# Substitutions in an antibody Fv against a gamma carbonic anhydrase family protein

The starting design was an antibody Fv modelled against a largely loop-built surface of a bacterial gamma carbonic anhydrase family protein.

Target sequence: MIRELGEKRPKIAESAFVSEAAYVVGDVEIGENSSVWPGAVLRAERFRIRIGSNSNIQDNCVVHAGFSDAEIGNNVTIAHGSMIHCARIGNHVFIGMHTVLNNQSEIDDFCMIGAYSMLKDHFKVPTRSLAVGIPVRIVRALNDQELERILSGSNFYVELAKEFKKSGL

Starting design: VH: QVQLKESGPGLVAPSQSLSITCTVSGFSVTKYEVHWVRQPPGKGLEWLGVIYLPGLTSYNSALMSRLSINRDNSKSQVFLKLNSLQTDDTAIYYCARASPDTWLAFDYWGQGTLVTVSA VL: DIQMTQSPASLSASVGETVTITCRASENIDNYLAWYQHKQGKSPQLLVYNADNLAEGVPSRFSGSGSGTQFSLKINSLQPEDFGSYYCQHAFRSSRTFGGGTKLEIK

A model of the two together, with the target as the first chain:
Amino acid sequence: MIRELGEKRPKIAESAFVSEAAYVVGDVEIGENSSVWPGAVLRAERFRIRIGSNSNIQDNCVVHAGFSDAEIGNNVTIAHGSMIHCARIGNHVFIGMHTVLNNQSEIDDFCMIGAYSMLKDHFKVPTRSLAVGIPVRIVRALNDQELERILSGSNFYVELAKEFKKSGL
Amino acid sequence: QVQLKESGPGLVAPSQSLSITCTVSGFSVTKYEVHWVRQPPGKGLEWLGVIYLPGLTSYNSALMSRLSINRDNSKSQVFLKLNSLQTDDTAIYYCARASPDTWLAFDYWGQGTLVTVSA
Amino acid sequence: DIQMTQSPASLSASVGETVTITCRASENIDNYLAWYQHKQGKSPQLLVYNADNLAEGVPSRFSGSGSGTQFSLKINSLQPEDFGSYYCQHAFRSSRTFGGGTKLEIK
Repeated sequence: MIRELGEKRPKIAESAFVSEAAYVVGDVEIGENSSVWPGAVLRAERFRIRIGSNSNIQDNCVVHAGFSDAEIGNNVTIAHGSMIHCARIGNHVFIGMHTVLNNQSEIDDFCMIGAYSMLKDHFKVPTRSLAVGIPVRIVRALNDQELERILSGSNFYVELAKEFKKSGL
Repeated sequence: QVQLKESGPGLVAPSQSLSITCTVSGFSVTKYEVHWVRQPPGKGLEWLGVIYLPGLTSYNSALMSRLSINRDNSKSQVFLKLNSLQTDDTAIYYCARASPDTWLAFDYWGQGTLVTVSA
Repeated sequence: DIQMTQSPASLSASVGETVTITCRASENIDNYLAWYQHKQGKSPQLLVYNADNLAEGVPSRFSGSGSGTQFSLKINSLQPEDFGSYYCQHAFRSSRTFGGGTKLEIK
């Protein structure tokens, strides 16, 4: 479901897929080939949500711009059940399942965050990092194979979203 | 043994293009980033850019309209191209390896190659 | 882009003295900062990574410190071979930035 809140209307690129079972409300922009999967909630009542191109917000994820903007770049995978609260994610990032990004946390380009991880308020993950844990620690830098995996994963979802959109789901 | 070596044209006229090749040995360009850095005469080090994968790069924002970086994995080479040269593009050009072991600091550098842009 | 501000721009000191060079980042970069030495006619060399880790082969008279936005490179018991230029660089974002440099001249 895609809903306005007063004058705040979602702007969704033509090629993007938003599941009928997702809920998208307020000042939300979704770029080309990005996708929002069943049970996901994107809620922007006072601040903005901006999602770039080729990114996927998987099942039961929540993105909330309650106290500041939430920004998600290009080729980002936010895996099932993750919570993005007033946080910024760069480009070419993989967020593992059930990960929590707290207020003003930031993940720079080319990062991979392990499943069941938590970023504290204002925590910053620098470029090309593997970060895991509750709270996260930076474990090491990513290698080229991991970067290739992030890209191939986001592209897989671009193609899967086309199939779902064609079927009217 | 890790080595990087730049090979460039030396002297280039304004408005033309600069092409420099970084040839590496002792490591794979698919496992370690190679960055480009230059130093104009009497000035500091200036980062130019990096290639991660074909079609995936990061460039100095002041130069990105003129700059391209490509890679040939089979030849262990990284290429820098800078278009529309001006005299203030005169500099020593370096390639440098970023290493995961040093959290992507530049642990090995080439010897550098001087490129002079002059009519 | 992150701006890196080094000070002083130049510094003269005698052999045996201790010198400190500072670097300020325009935003919080945690500890993702490197220091390089660059002698005229040579390639730059990595001295310190992650703010306070010495690179392999670097003498223990070099030390780095700091986090967030403020960082320092300290050279204890200055030696004649330490003259040259010193640069900080963040490794926090994909787009790198060097500081303006500090020229260290041995008196």

All structures and effects on binding described here came from computational prediction, not from experiment. Residues are numbered sequentially along each chain, with those of the antibody marked heavy or light.

Heavy Glu33 formed a salt bridge with target Arg128, against which heavy Leu104 also rested. CDR-H2 covered target His92, Phe110, Leu147 and Glu148, while heavy Trp103 lay along target Ile138 to Arg140. In CDR-L3, light Phe92 met target Lys124 and Pro126, light Arg93 paired with target Glu106 and Asp108, and light Ser94 hydrogen-bonded to target Asp109.

## Heavy Leu53Ser

Heavy Leu53Ser raised the predicted affinity and became the working design. The CDR-H2 leucine had leaned on target Leu147 and Glu148, whereas serine only grazed that helix. Heavy Pro54 now reached target Leu147 and light Glu27 paired with target Lys124, although a salt bridge from heavy Arg71 to target Asp144 was among the contacts lost. The smaller residue may have let the Fv settle differently.

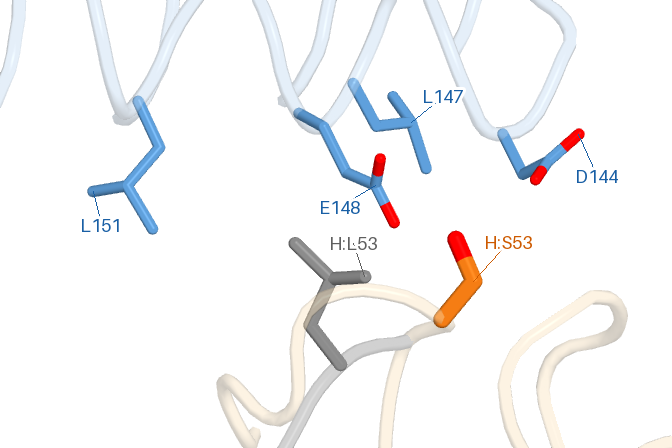
Heavy Leu53Ser, with the old side chain gray, the new one orange, and target Asp144, Leu147, Glu148 and Leu151 blue. Dashes in these pictures mark polar contacts in a single prediction; only those that persist from model to model count as bonds in the text.

## Heavy Glu33Tyr/Leu104Tyr

With heavy Glu33Tyr/Leu104Tyr, the modelled interaction became far weaker. Both original residues had engaged target Arg128, and the variant could not be placed reliably. Loss of the salt bridge, crowding by the rings, or both could have been responsible.

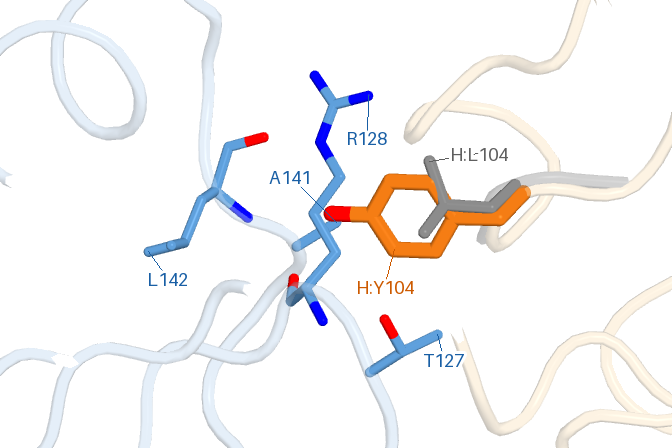
Heavy Leu104Tyr, laid onto the earlier pose, near target Thr127, Arg128, Ala141 and Leu142.

## Light Phe92Glu

Light Phe92Glu was expected to make a much weaker binder. Phenylalanine had covered target Lys124 and Pro126 while its backbone hydrogen-bonded to that of target Thr127. Glutamate gave no dependable pose despite the nearby lysine, suggesting that this site favored nonpolar contact over charge pairing.

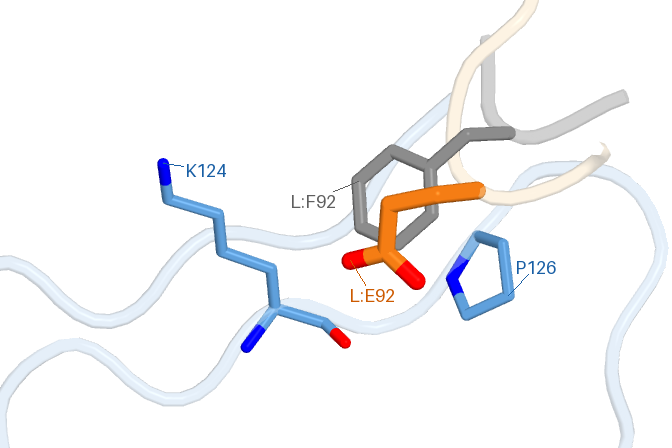
Light Phe92Glu beside target Lys124 and Pro126.

## Heavy Glu33Ser/light Ser94His

Predicted affinity fell sharply with heavy Glu33Ser/light Ser94His. The pair removed the carboxylate that held target Arg128 and the hydroxyl beside target Asp109. The binding mode became uncertain, and the two effects could not be separated.

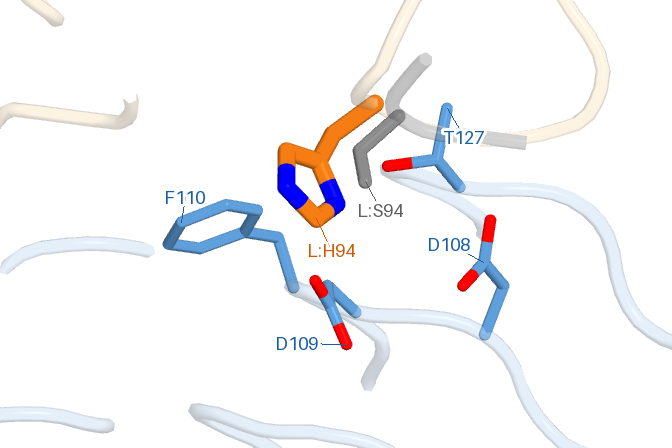
Light Ser94His with target Asp108, Asp109, Phe110 and Thr127.

## Light Asn28Glu/Phe92Trp

Light Asn28Glu/Phe92Trp greatly weakened the modelled interaction. Light Asn28 had no stable contact in the working design, whereas light Phe92 sat against target Lys124 and Pro126. Tryptophan may have fitted poorly there, but no reliable structure emerged, and the added charge could also have contributed.

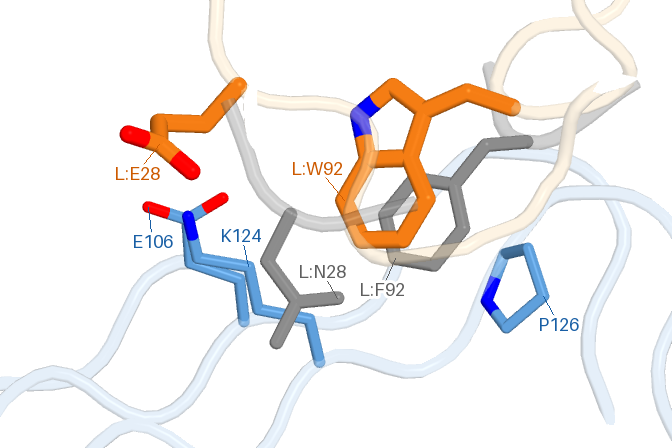
Light Asn28Glu/Phe92Trp near target Glu106, Lys124 and Pro126.

## Heavy Pro100Tyr

The heavy Pro100Tyr variant had far lower predicted affinity. This CDR-H3 proline had only brushed target Arg128, Ala141 and Leu142, so lost contacts hardly explained why the complex became ill-defined. Tyrosine may have been too bulky or altered the loop's shape.

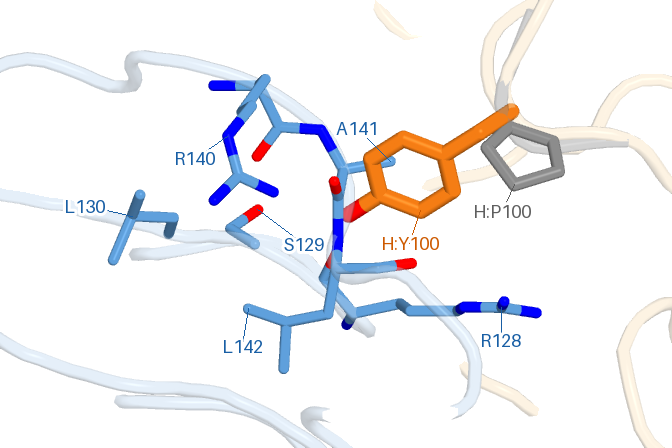
Heavy Pro100Tyr, superimposed on the earlier pose, among target residues including Arg128, Ala141 and Leu142.

## Light Tyr32His/Ser94Arg

A much weaker binder was expected from light Tyr32His/Ser94Arg. The tyrosine had rested on target Pro126, and the serine had bonded to target Asp109. Although arginine might seem suited to an acidic loop, no convincing pose was found. Its length or the smaller histidine ring may have been at fault.

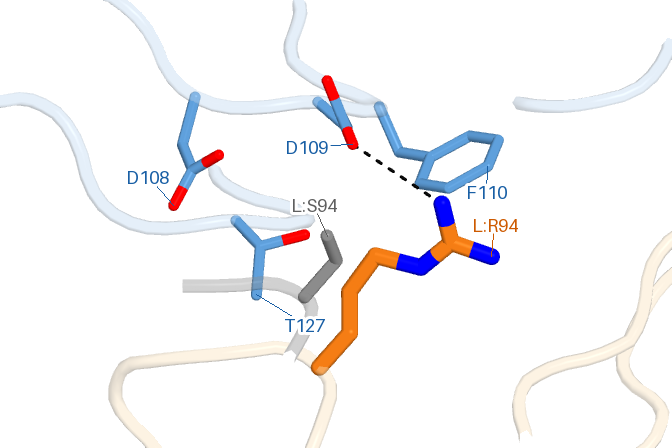
Light Ser94Arg with target Asp108, Asp109, Phe110 and Thr127.

## Light Asp30Glu/Phe92Glu

The modelled interaction was far weaker with light Asp30Glu/Phe92Glu. Light Asp30 had merely skimmed target Lys124, while light Phe92 had lain against it. The variant's placement was unresolved, as with light Phe92Glu alone, which probably sufficed to explain the decline.

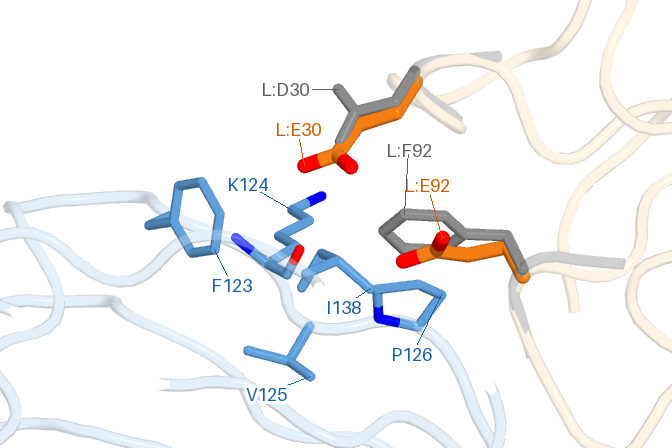
Light Asp30Glu/Phe92Glu, laid onto the earlier pose, near target Phe123 to Pro126 and Ile138.

## Heavy Leu104Ala

Heavy Leu104Ala lowered the predicted affinity. Leucine had pressed against target Arg128, and with alanine the Fv's position was uncertain. A methyl group was probably too short to support the arginine's long side chain.

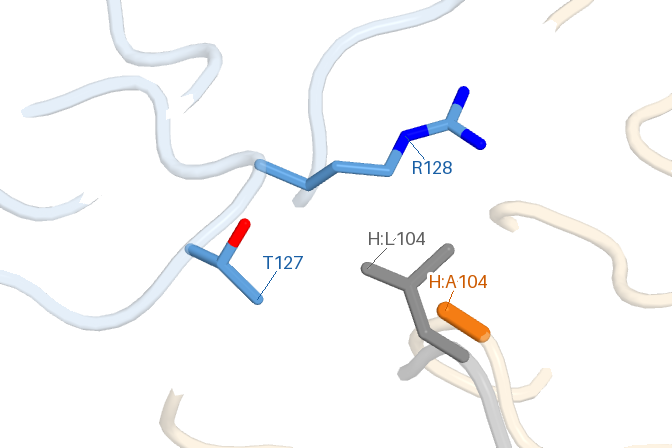
Heavy Leu104Ala beside target Thr127 and Arg128.

## Light Phe92Val

With light Phe92Val, predicted affinity was much lower. Valine kept the position nonpolar but yielded no trustworthy pose. Hydrophobicity alone therefore seemed insufficient, and the flat phenyl ring was probably needed to span target Lys124 and Pro126.

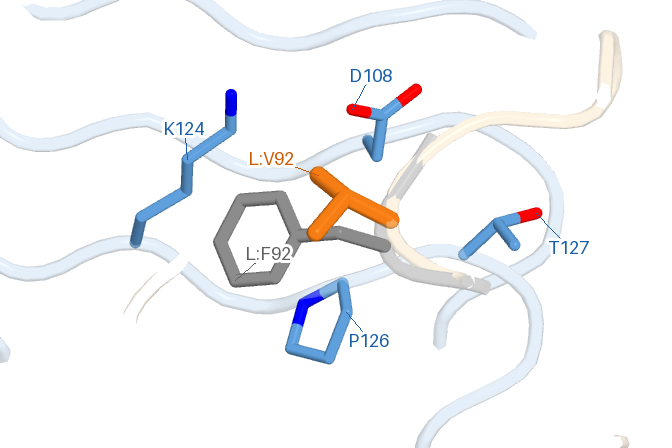
Light Phe92Val with target Asp108, Lys124, Pro126 and Thr127.

## Heavy Glu33Ala/light Ser94Thr

Heavy Glu33Ala/light Ser94Thr was expected to bind far more weakly. Alanine could not form the salt bridge to target Arg128, while threonine kept a hydroxyl for target Asp109 but added a branch. The lost charge was a plausible cause, though neither substitution was isolated and the geometry was unresolved.

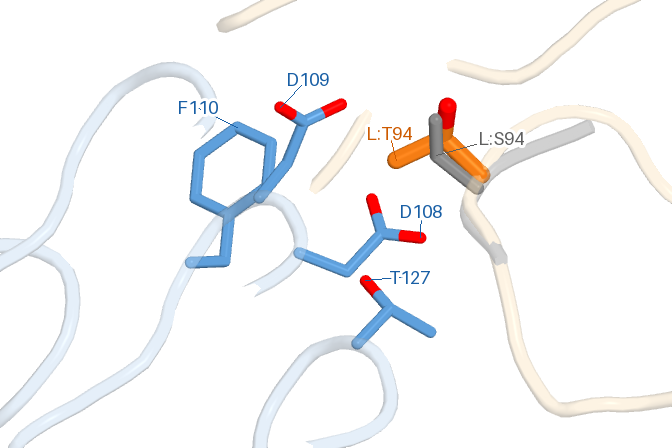
Light Ser94Thr, superimposed on the earlier pose, near target Asp108, Asp109, Phe110 and Thr127.

## Heavy Tyr52Trp

Heavy Tyr52Trp strengthened the modelled interaction and joined heavy Leu53Ser in the working design. Tyrosine had contacted target Phe110; tryptophan kept that contact and also reached target Arg128, while light Ser94 regained contact with target Phe110. The broader indole apparently bridged the aromatic and cationic side chains, both favorable partners for such a ring.

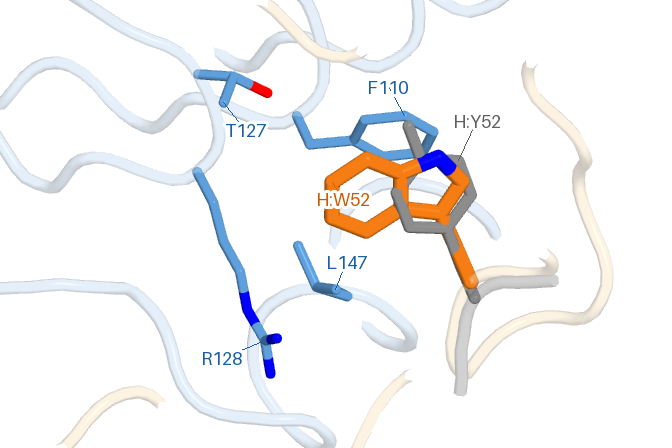
Heavy Tyr52Trp among target Phe110, Thr127, Arg128 and Leu147.

## Heavy Ser53Trp/light Phe92Trp

Predicted affinity dropped steeply with heavy Ser53Trp/light Phe92Trp, and the pair was not kept. The serine had by then rested on target Asp144, and the phenylalanine on target Lys124 and Pro126. Either site may have been overfilled, but no dependable model showed which.

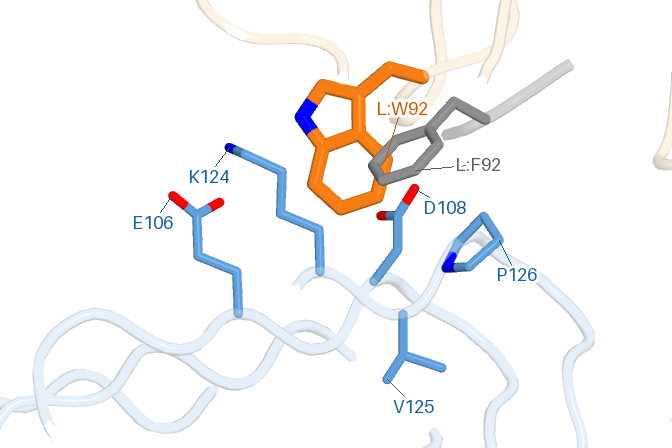
Light Phe92Trp near target Glu106, Asp108 and Lys124 to Pro126.

## Heavy Leu56Val/Leu104Met

Heavy Leu56Val/Leu104Met was expected to be a stronger binder, and both substitutions were carried forward. Valine still met target His92 and Phe110, and methionine still lay against target Arg128. Heavy Pro54 gained contact with target Phe110 as light Ser94 lost it, and heavy Ser53 left target Asp144. A subtly better fit was possible, but neither substitution could be credited alone.

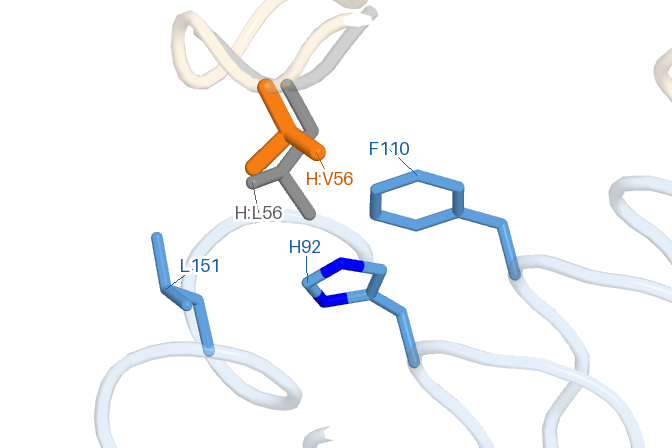
Heavy Leu56Val beside target His92, Phe110 and Leu151.

## Heavy Ser99Asn/light Asn31Lys

Predicted affinity was higher with heavy Ser99Asn/light Asn31Lys, which became the working design. Neither position touched the target consistently, before or after. Heavy Trp103 gained contacts with target Ser129 and Ala141, while heavy Pro54 left target Phe110 and light Ser94 lost a backbone hydrogen bond to target Asp108. The benefit was presumably indirect, and the contacts did not clearly explain it.

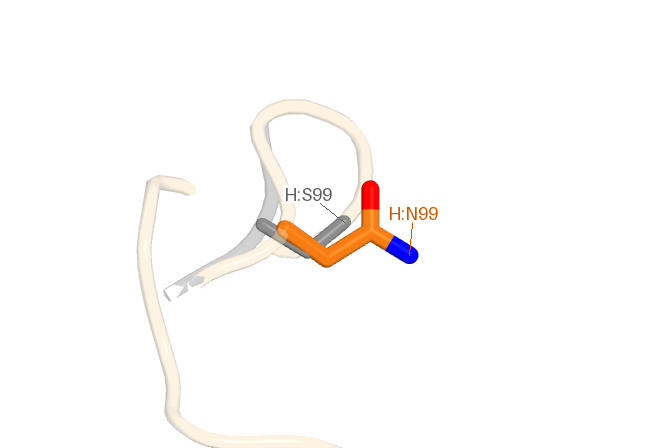
Heavy Ser99Asn, with no target residue near enough to be drawn.

## Heavy Trp103Phe

Heavy Trp103Phe made the modelled interaction far weaker and was set aside. Tryptophan had spanned target Pro126, Ser129, Ile138, Arg140 and Ala141, whereas phenylalanine held no lasting contact. The single ring was probably too small for this broad patch.

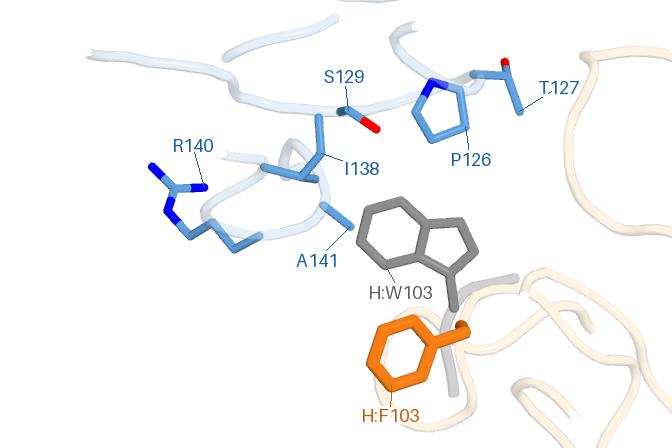
Heavy Trp103Phe with target Pro126, Thr127, Ser129, Ile138, Arg140 and Ala141.

## Heavy Pro100Glu/light Ser95Ala

The modelled interaction grew stronger with heavy Pro100Glu/light Ser95Ala, and both were retained. Where proline had simply rested on target Arg128, glutamate formed a salt bridge and also met target Ala141 and Asn143, despite the like charge of target Asp144 nearby. Heavy Pro54 returned to target Phe110. Light position 95 had no stable contact in either form, so the salt bridge was the likelier cause, though it was not tested alone.

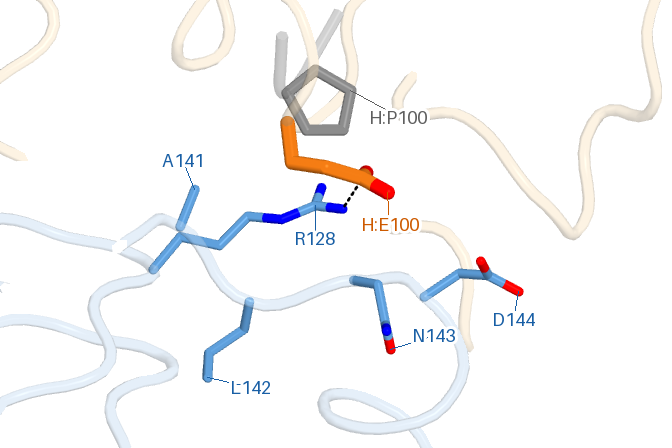
Heavy Pro100Glu near target Arg128 and Ala141 to Asp144.

## The resulting design

The best design combined heavy Tyr52Trp/Leu53Ser/Leu56Val/Ser99Asn/Pro100Glu/Leu104Met with light Asn31Lys/Ser95Ala. Its predicted affinity was far higher than that of the starting design, and its interface was modelled with confidence.

Final design: VH: QVQLKESGPGLVAPSQSLSITCTVSGFSVTKYEVHWVRQPPGKGLEWLGVIWSPGVTSYNSALMSRLSINRDNSKSQVFLKLNSLQTDDTAIYYCARANEDTWMAFDYWGQGTLVTVSA VL: DIQMTQSPASLSASVGETVTITCRASENIDKYLAWYQHKQGKSPQLLVYNADNLAEGVPSRFSGSGSGTQFSLKINSLQPEDFGSYYCQHAFRSARTFGGGTKLEIK

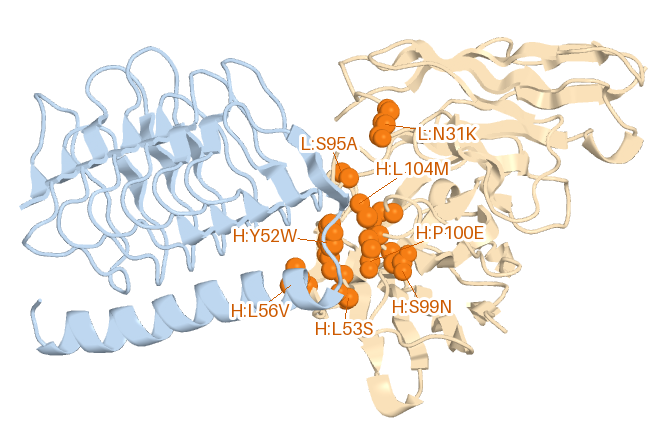
The final complex, with the target pale blue, the antibody pale orange, and side chains that differ from the start as orange spheres.

The predictions favored surrounding target Arg128 with carboxylates at heavy 33 and 100, tryptophan at heavy 52, and a long nonpolar side chain at heavy 104. They also favored two particular aromatics: heavy Trp103 over target Ile138, Arg140 and Ala141, and light Phe92 over target Lys124 and Pro126. Serine suited heavy 53, and valine at heavy 56 was enough to cover target His92 and Phe110. Light Glu27, Arg93 and Ser94 supplied polar partners for target Lys124 and the acidic loop from Glu106 to Asp109.

The clearest changes to avoid were smaller residues at heavy 103 or 104, tyrosine at heavy 100, and loss of the ring at light 92. Every variant that replaced heavy Glu33, light Tyr32 or light Ser94, or put tryptophan at light 92, also had much lower predicted affinity, although that evidence came only from paired substitutions.